# Swapping residues in a nanobody against an HxlR family regulator

The target was a DNA-binding HxlR family transcriptional regulator from Methanococcus maripaludis.

Target sequence: MILKLINKKHVKEILYLLNSADELYFAEICKNIPEAHNGSINRTLQELYDFKMVSKREEGTTKLSKTFYSISILGMESLKFYELEEKLEEKYCTNGPII

Starting nanobody, numbered sequentially along the chain: QVQLVESGGGLVQVGGSLRLSCVVSGSIFRYVTIGWYRQAPGKRREMVADINKDGGTEYAGSVKGRFTISRDNAKKTSYLQMNNVKPEDTGVYYCRLKFYRSYWGQGTQVTVSS

Predicted starting complex, target first:
Amino acid sequence: MILKLINKKHVKEILYLLNSADELYFAEICKNIPEAHNGSINRTLQELYDFKMVSKREEGTTKLSKTFYSISILGMESLKFYELEEKLEEKYCTNGPII
Amino acid sequence: QVQLVESGGGLVQVGGSLRLSCVVSGSIFRYVTIGWYRQAPGKRREMVADINKDGGTEYAGSVKGRFTISRDNAKKTSYLQMNNVKPEDTGVYYCRLKFYRSYWGQGTQVTVSS
Repeated sequence: MILKLINKKHVKEILYLLNSADELYFAEICKNIPEAHNGSINRTLQELYDFKMVSKREEGTTKLSKTFYSISILGMESLKFYELEEKLEEKYCTNGPII
Repeated sequence: QVQLVESGGGLVQVGGSLRLSCVVSGSIFRYVTIGWYRQAPGKRREMVADINKDGGTEYAGSVKGRFTISRDNAKKTSYLQMNNVKPEDTGVYYCRLKFYRSYWGQGTQVTVSS
């Protein structure tokens, strides 16, 4: 289920990062989410790929290849859940000068 | 982690100019939208300008034509050029980095005097 997946640890960070960049390889993703362990990011990327929220492509040969990740249309549309959550919380749950 | 530090605030005469800077720590800078917000005493924080990773800009109606937002990815810095300032531009100016959450600077005071 989409909501279950997007609520998993690091999914929000990965989807926003890939939405901001056209394409990133694994090490670049890890560099930009330094609070997460590389193994956790790798497992999360695999889940997102299996659910078709990210796409991947290989570049190079078998021993020197890089795997590049990009956000899919489903991934981009799923960001609307985070945006709606933020909007509702801002309007109804917090009413201050700092958001 | 990600930290934002604003500078360049101060006293400026009506009709004058001032340039604010926001230095961001972290390589994420080039991938995200940077925004400038302001808060006058007794008022809510309001959007002033945004600049996306590709250089596209958006401005509040009250500052359009007077303020210019820019970014320098090599220096990880956003600038807000404030021209023809008015008394209503007085307030604390904050930069905002829009990633999976918003990161905010500490703010820099701008005071427009007549």

Every structure and binding outcome here was predicted from modeled complexes, not measured.

## Step 1: Lys53Ser

Lys53, in the nanobody's CDR2, rested against the target's Ser20 and hydrogen-bonded to its backbone. Shortening it to serine was predicted to weaken binding, and the variant could not be placed reliably on the target. Serine probably lacked the reach to make lysine's contacts.

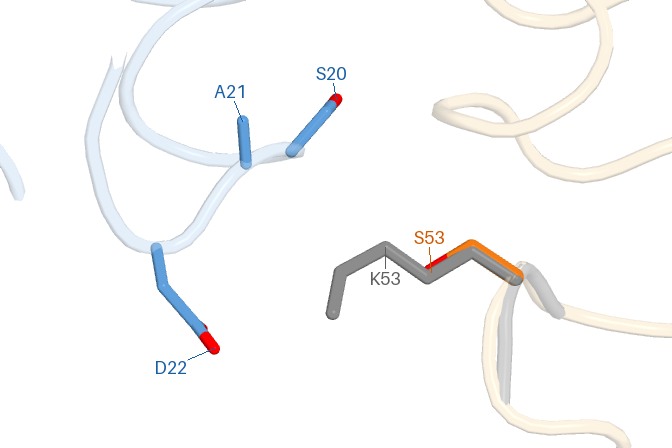
Lys53Ser laid onto the parent's pose near target Ser20, Ala21 and Asp22, with the old side chain gray, the new one orange and target residues blue. These views use one predicted model apiece and draw its polar contacts as dashes; a bond that most other predictions lack is treated as absent in the text.

## Step 2: Ile28Leu, Asn52Thr and Tyr100Trp

Ile28, in CDR1, met the target's Asn32 through packing and a backbone hydrogen bond, while Asn52, in CDR2, had no stable partner. Tyr100, in CDR3, lay against the target's helical Lys12, Glu13 and Tyr16, hydrogen-bonding to Glu35 and, through its backbone, to Lys12.

The triple swap outperformed the starting design in silico and became the parent. Leu28 kept only the packing, Thr52 stayed clear of the target, and Trp100 kept all but the Glu35 bond. The binder's Tyr31 traded the target's Leu24 for Leu17, and its Phe99 reached Ser20. Tryptophan's broader ring may have covered the helix better, though this step could not apportion credit.

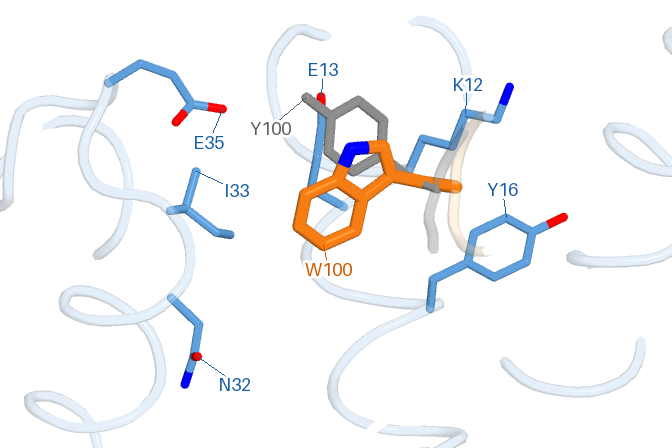
Tyr100Trp beside target Lys12, Glu13, Tyr16, Asn32, Ile33 and Glu35.

## Step 3: Phe99Leu

Phe99, in CDR3, sat against the target's Tyr16, Leu17 and Ser20. Leucine there was predicted to be highly damaging, and no convincing complex emerged. In this parent, the loop may have relied on the ring's wide contact to stay seated.

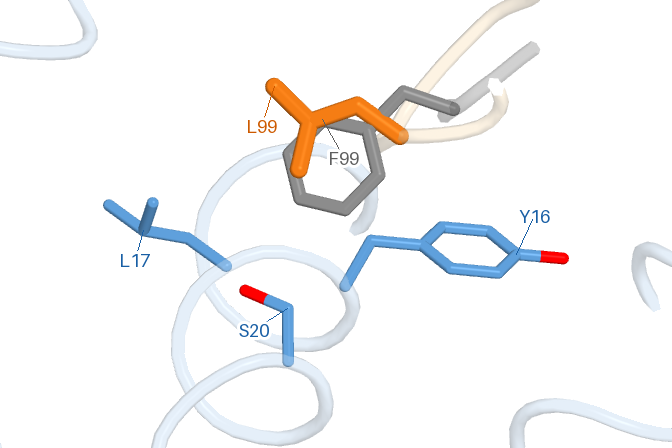
Phe99Leu near target Tyr16, Leu17 and Ser20.

## Step 4: Arg30Tyr

Arg30, in CDR1, made no lasting contact with the target. The tyrosine variant underperformed in silico. Tyr30 found no partner either, but the binder's Leu28 came off the target's Asn32, while framework Trp104 picked up the target's Pro97. The swap may have acted indirectly, by disturbing CDR1.

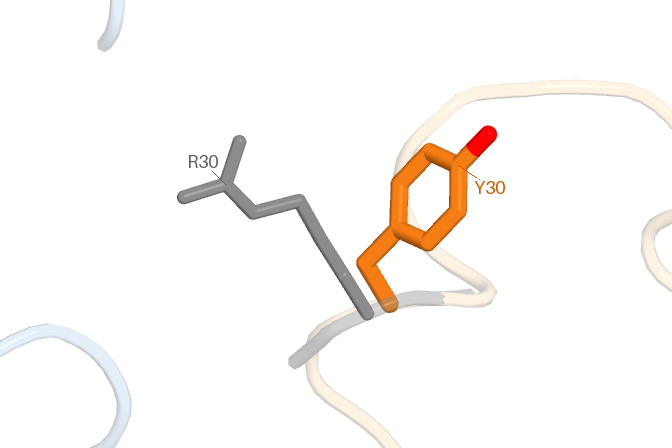
Arg30Tyr, with no target residue close enough to draw.

## Step 5: Leu28Ile, Gly56Ser and Trp100Tyr

The binder's Leu28 touched the target's Asn32, and Trp100 covered Lys12, Glu13 and Tyr16. Gly56, in CDR2, had no steady contact. Swapping all three was predicted to weaken binding.

The nanobody shifted on the target. Ile28 regained its backbone bond to Asn32, Ser56 stayed free, and Tyr100 packed without a backbone bond to Lys12. The binder's Tyr31 lost the target's Ser20, and its Arg96 lost a salt bridge to Glu86. Those losses probably outweighed the recovered bond.

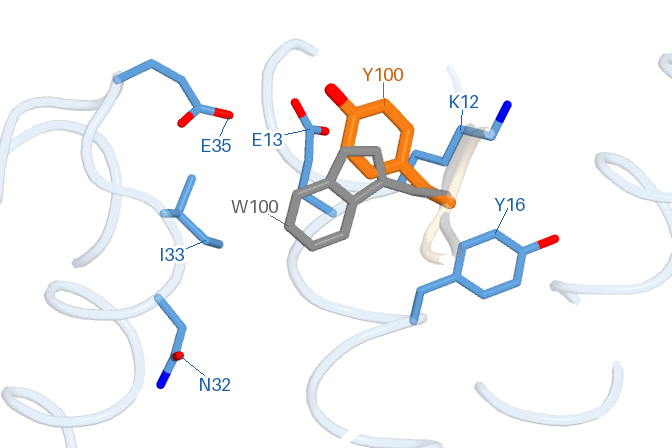
Trp100Tyr with target Lys12, Glu13, Tyr16, Asn32, Ile33 and Glu35.

## Step 6: Leu28Tyr, Tyr31Phe and Phe99Leu

The binder's Leu28 leaned on the target's Asn32, and Phe99 on Tyr16, Leu17 and Ser20. Tyr31, in CDR1, packed against the target's Leu17, Ser20 and Ala21, with a backbone hydrogen bond to Ser20.

This combination underperformed badly in silico and had no dependable pose. Phe99Leu had done the same alone, so little could be inferred about the CDR1 swaps.

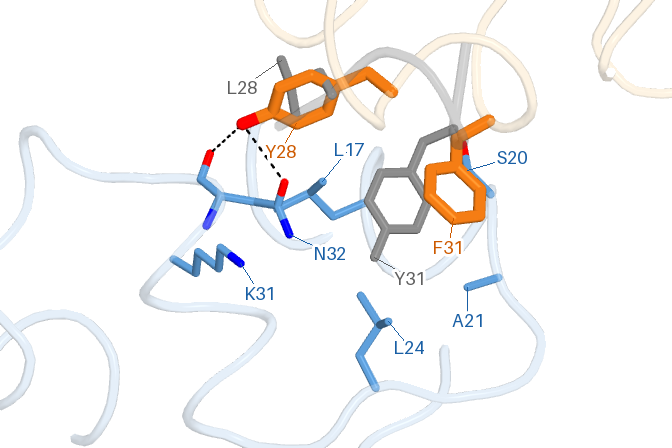
Tyr31Phe and Leu28Tyr among target Leu17, Ser20, Ala21, Leu24, Lys31 and Asn32.

## Step 7: Tyr31Lys, Lys98Trp and Phe99Tyr

The binder's Tyr31 and Phe99 shared the target surface around Leu17 and Ser20, while Lys98, in CDR3, formed a salt bridge with the target's Glu86. Together the swaps were predicted to weaken binding sharply, leaving the pose uncertain. They removed a charge pair and brought more polar groups to a packing surface, and either change could have been responsible.

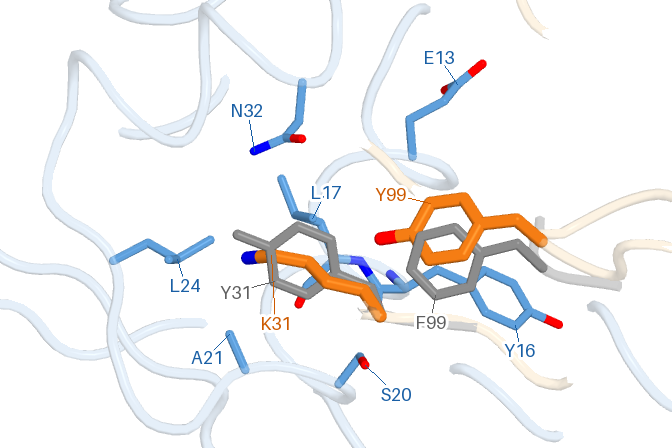
Tyr31Lys and Phe99Tyr laid onto the parent's pose, with target Glu13, Tyr16, Leu17, Ser20, Ala21, Leu24 and Asn32.

## Step 8: Leu28Ile

Here the only swap was at the binder's Leu28, which packed against the target's Asn32. Isoleucine was predicted to be damaging. It kept the packing and restored the backbone hydrogen bond, but the pose moved and the binder's Arg96 parted from the target's Glu86, as in step 5. Branching nearer the backbone may have seated CDR1 differently, at a cost elsewhere.

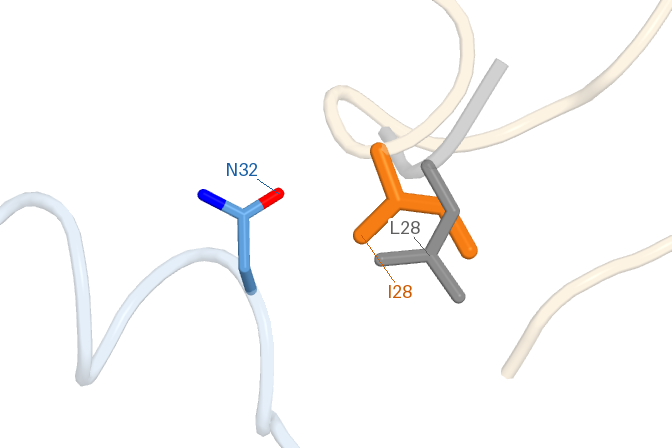
Leu28Ile next to target Asn32.

## Step 9: Asp54Asn, Trp100Tyr and Ser102Asp

Neither Asp54 in CDR2 nor Ser102 in CDR3 steadily touched the target, whereas Trp100 lay across its Lys12, Glu13 and Tyr16. The variant fell far below the parent in silico, with no trustworthy placement. Trp100Tyr was the likeliest cause as the only swap at a contact, though the two charge changes could have contributed.

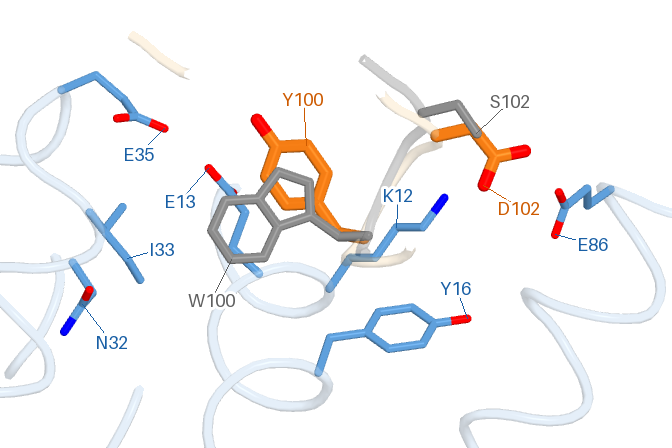
Trp100Tyr and Ser102Asp with target Lys12, Glu13, Tyr16, Asn32, Ile33, Glu35 and Glu86.

## Step 10: Leu28Phe, Lys98Phe and Phe99Ile

The binder's Leu28 contacted the target's Asn32, Lys98 paired with Glu86, and Phe99 covered Tyr16, Leu17 and Ser20. These swaps were predicted to be severely damaging, and the model settled on no clear binding mode. Phenylalanine could not replace lysine's salt bridge, but that loss was not separable from the other changes.

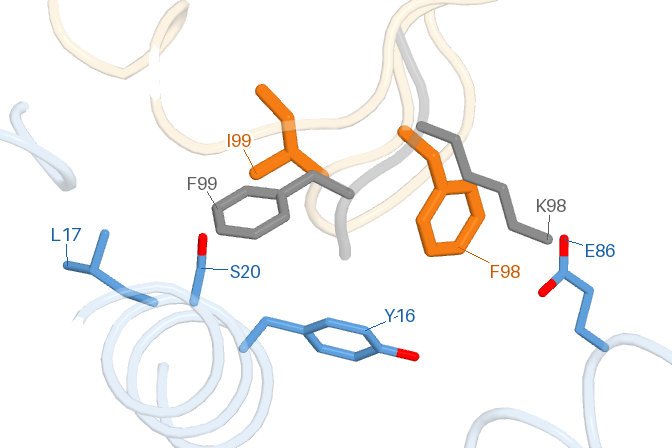
Phe99Ile and Lys98Phe laid onto the parent's pose near target Tyr16, Leu17, Ser20 and Glu86.

## Step 11: Trp100Tyr

This step changed only the binder's Trp100, which packed on the target's Lys12, Glu13 and Tyr16 and bonded to Lys12 through its backbone. Tyrosine was predicted to weaken binding greatly and gave no reliable pose.

That suggested tryptophan's larger surface mattered in this parent. Yet tyrosine had held a pose in the starting design and in step 5, both with Ile28, so its cost seemed to depend on the rest of the binder.

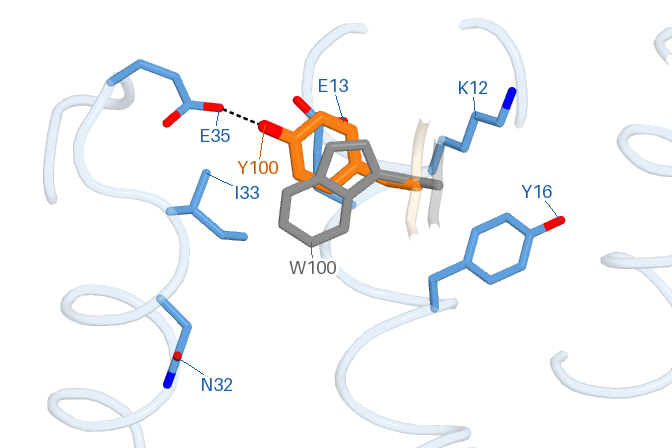
Trp100Tyr beside target Lys12, Glu13, Tyr16, Asn32, Ile33 and Glu35.

## Step 12: Phe99Ile

The binder's Phe99, lying on the target's Tyr16, Leu17 and Ser20, became isoleucine. The variant underperformed by a wide margin in silico and could not be positioned with confidence. Like leucine, isoleucine kept the hydrophobic character but offered less surface, which this parent apparently could not spare.

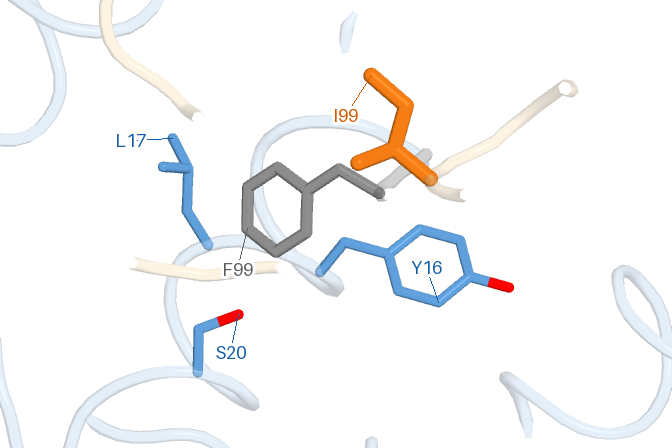
Phe99Ile near target Tyr16, Leu17 and Ser20.

## Step 13: Trp100His

Histidine replaced the binder's Trp100 over the target's Lys12, Glu13 and Tyr16. A steep loss of binding was predicted, with no credible pose. The small, polar ring probably covered too little of the target's tyrosine and the carbon stems of its charged neighbors.

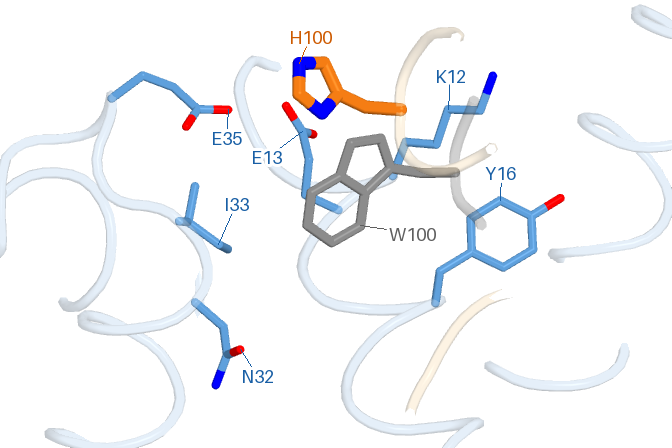
Trp100His with target Lys12, Glu13, Tyr16, Asn32, Ile33 and Glu35.

## Step 14: Tyr103Trp

Tyr103, at the end of CDR3, had no persistent contact with the target. Tryptophan there was predicted to strengthen binding greatly, and the variant became the parent. Trp103 made no steady contact either, so the contacts did not explain the gain. The larger ring may have braced CDR3 within the nanobody, but that was conjecture.

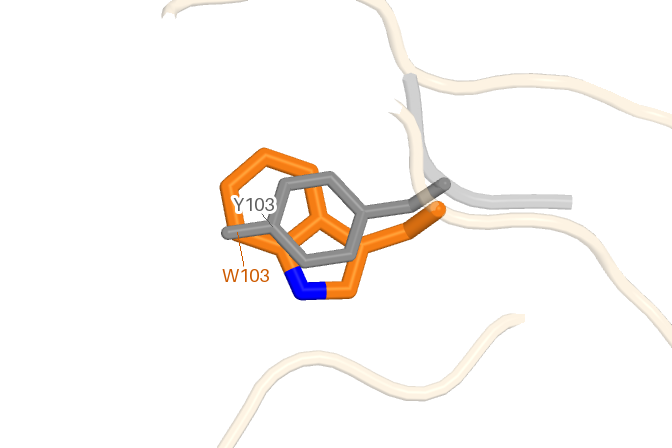
Tyr103Trp, with no target residue close enough to draw.

## Step 15: Leu28Tyr, Tyr31Phe and Trp100Phe

The binder's Leu28 touched the target's Asn32, Tyr31 met Leu17, Ser20 and Ala21, and Trp100 covered Lys12, Glu13 and Tyr16. The triple swap was predicted to be strongly damaging.

Tyr28 added packing on Leu17 and a hydrogen bond to Asn32's backbone, and Phe100 kept tryptophan's partners. However, Phe31 lacked the Ala21 contact and the backbone bond to Ser20, and the binder's Ser27 lost its hydrogen bond to Asn32. Crowding from Tyr28 or the smaller ring at position 100 could have been the cause.

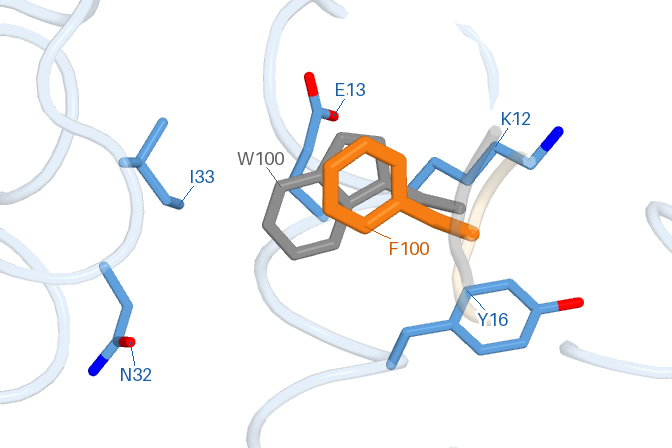
Trp100Phe beside target Lys12, Glu13, Tyr16, Asn32 and Ile33.

## Step 16: Phe99Leu

In the parent carrying Trp103, the binder's Phe99 still packed against the target's Tyr16, Leu17 and Ser20. Swapping it for leucine was predicted to be advantageous, and this design became the parent.

Leu99 touched only Tyr16, so added contact was not the explanation. The same swap had been predicted to be highly damaging in step 3, and Trp103 was the only difference between the two backgrounds. Perhaps a better-supported CDR3 no longer needed the ring and fit more comfortably with a smaller side chain.

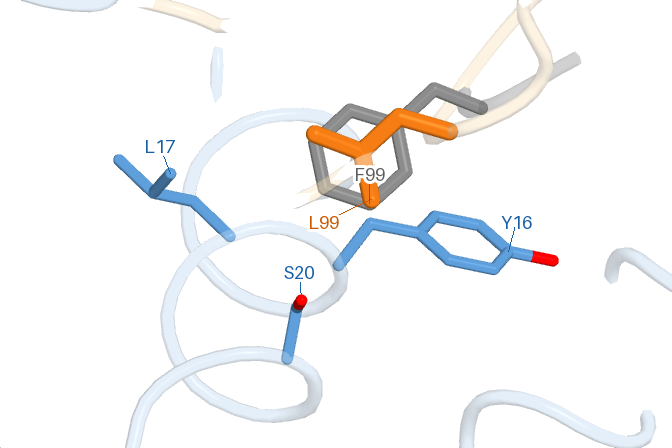
Phe99Leu near target Tyr16, Leu17 and Ser20.

## Step 17: Ser27Leu, Leu28Thr and Tyr31Arg

In CDR1, Ser27 hydrogen-bonded to the target's Asn32, Leu28 packed against that residue, and Tyr31 lay on Leu17, Ser20 and Ala21. Replacing all three underperformed heavily in silico.

The nanobody moved to a different pose. Leu27 only grazed the target's Leu17, Ser20 and Asn32, and Thr28 landed on Ala21. Arg31 packed on the target's Asn19, bonded to Ala21's backbone and formed a salt bridge with Asp22. These new contacts apparently could not make up for CDR1's original fit.

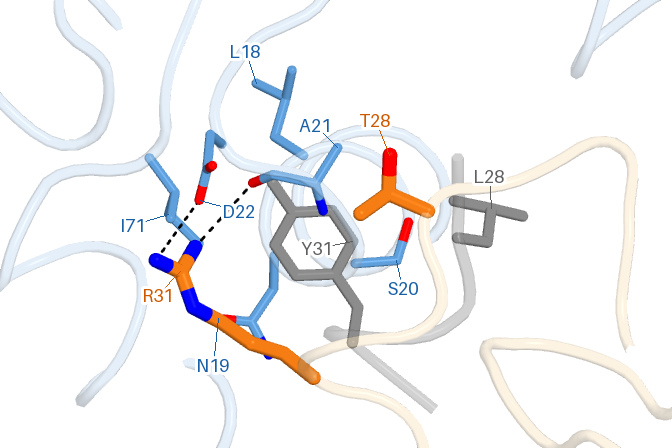
Tyr31Arg and Leu28Thr, with the parent laid onto the new pose, near target Leu18, Asn19, Ser20, Ala21, Asp22 and Ile71.

## Step 18: Tyr31Phe

This swap removed just the hydroxyl from the binder's Tyr31, which packed against the target's Leu17, Ser20 and Ala21 and bonded to Ser20 through its backbone. It was predicted to be tolerated, with about the same binding, and the parent was retained.

Phe31 kept those contacts and also reached the target's Leu24 and Asn32, while the binder's Arg30 gained a salt bridge to the target's Glu28. The extra contacts brought no predicted benefit, but the hydroxyl appeared dispensable.

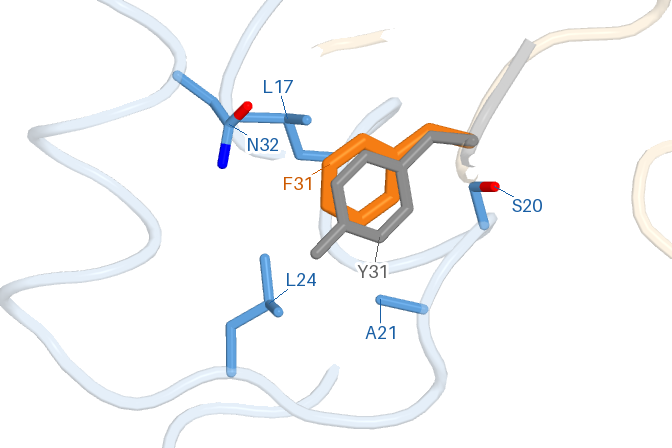
Tyr31Phe among target Leu17, Ser20, Ala21, Leu24 and Asn32.

## Step 19: Tyr31Glu

Glutamate took the place of the binder's Tyr31 against the target's Leu17, Ser20 and Ala21. It was predicted to weaken binding drastically, and no well-defined complex resulted. A carboxylate is costly to bury against uncharged, largely nonpolar residues, and it probably could not replace the ring's packing.

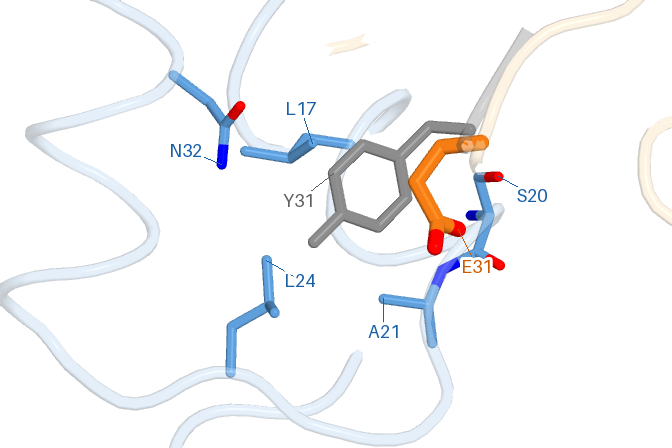
Tyr31Glu laid onto the parent's pose, with target Leu17, Ser20, Ala21, Leu24 and Asn32.

## The final design

The best design came from step 16 and carried Ile28Leu, Asn52Thr, Phe99Leu, Tyr100Trp and Tyr103Trp. It far outperformed the starting nanobody in silico, and its interface was modeled with confidence.

Final sequence: QVQLVESGGGLVQVGGSLRLSCVVSGSLFRYVTIGWYRQAPGKRREMVADITKDGGTEYAGSVKGRFTISRDNAKKTSYLQMNNVKPEDTGVYYCRLKLWRSWWGQGTQVTVSS

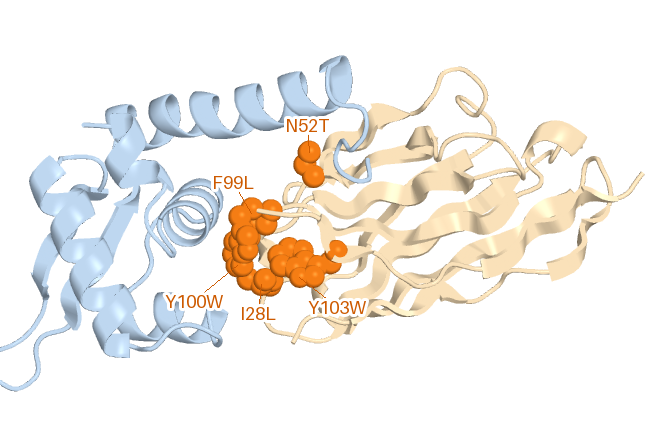
The final complex, with the target pale blue, the binder pale orange and side chains that differ from the start as orange spheres.

## What this target wants from a binder

The predictions favored broad packing along the target's helix from Lys12 to Ser20. Binder position 100 did best with tryptophan, covering Lys12, Glu13 and Tyr16. Position 31 suited an aromatic ring, tyrosine or phenylalanine, over Leu17, Ser20 and Ala21. At position 99, hydrophobic contact with Tyr16 came best from phenylalanine when the binder had Tyr103 and from leucine when it had Trp103. Trp103 itself was strongly favored despite making no steady target contact.

Around that core, the models favored leucine at binder position 28 against the target's Asn32, and the long Lys53 reaching Ser20. The final interface also kept the binder's Ser27 bonded to Asn32 and its Lys98 paired with Glu86, though neither was swapped alone. Framework Trp104 rested on the target's Ile98 and Ile99.

The predictions argued against smaller rings at binder position 100, a charge at 31 (most clearly glutamate), serine at 53, tyrosine at 30 and isoleucine at 28. Isoleucine at 99 was also disfavored, though it was tried only before Trp103 was in place.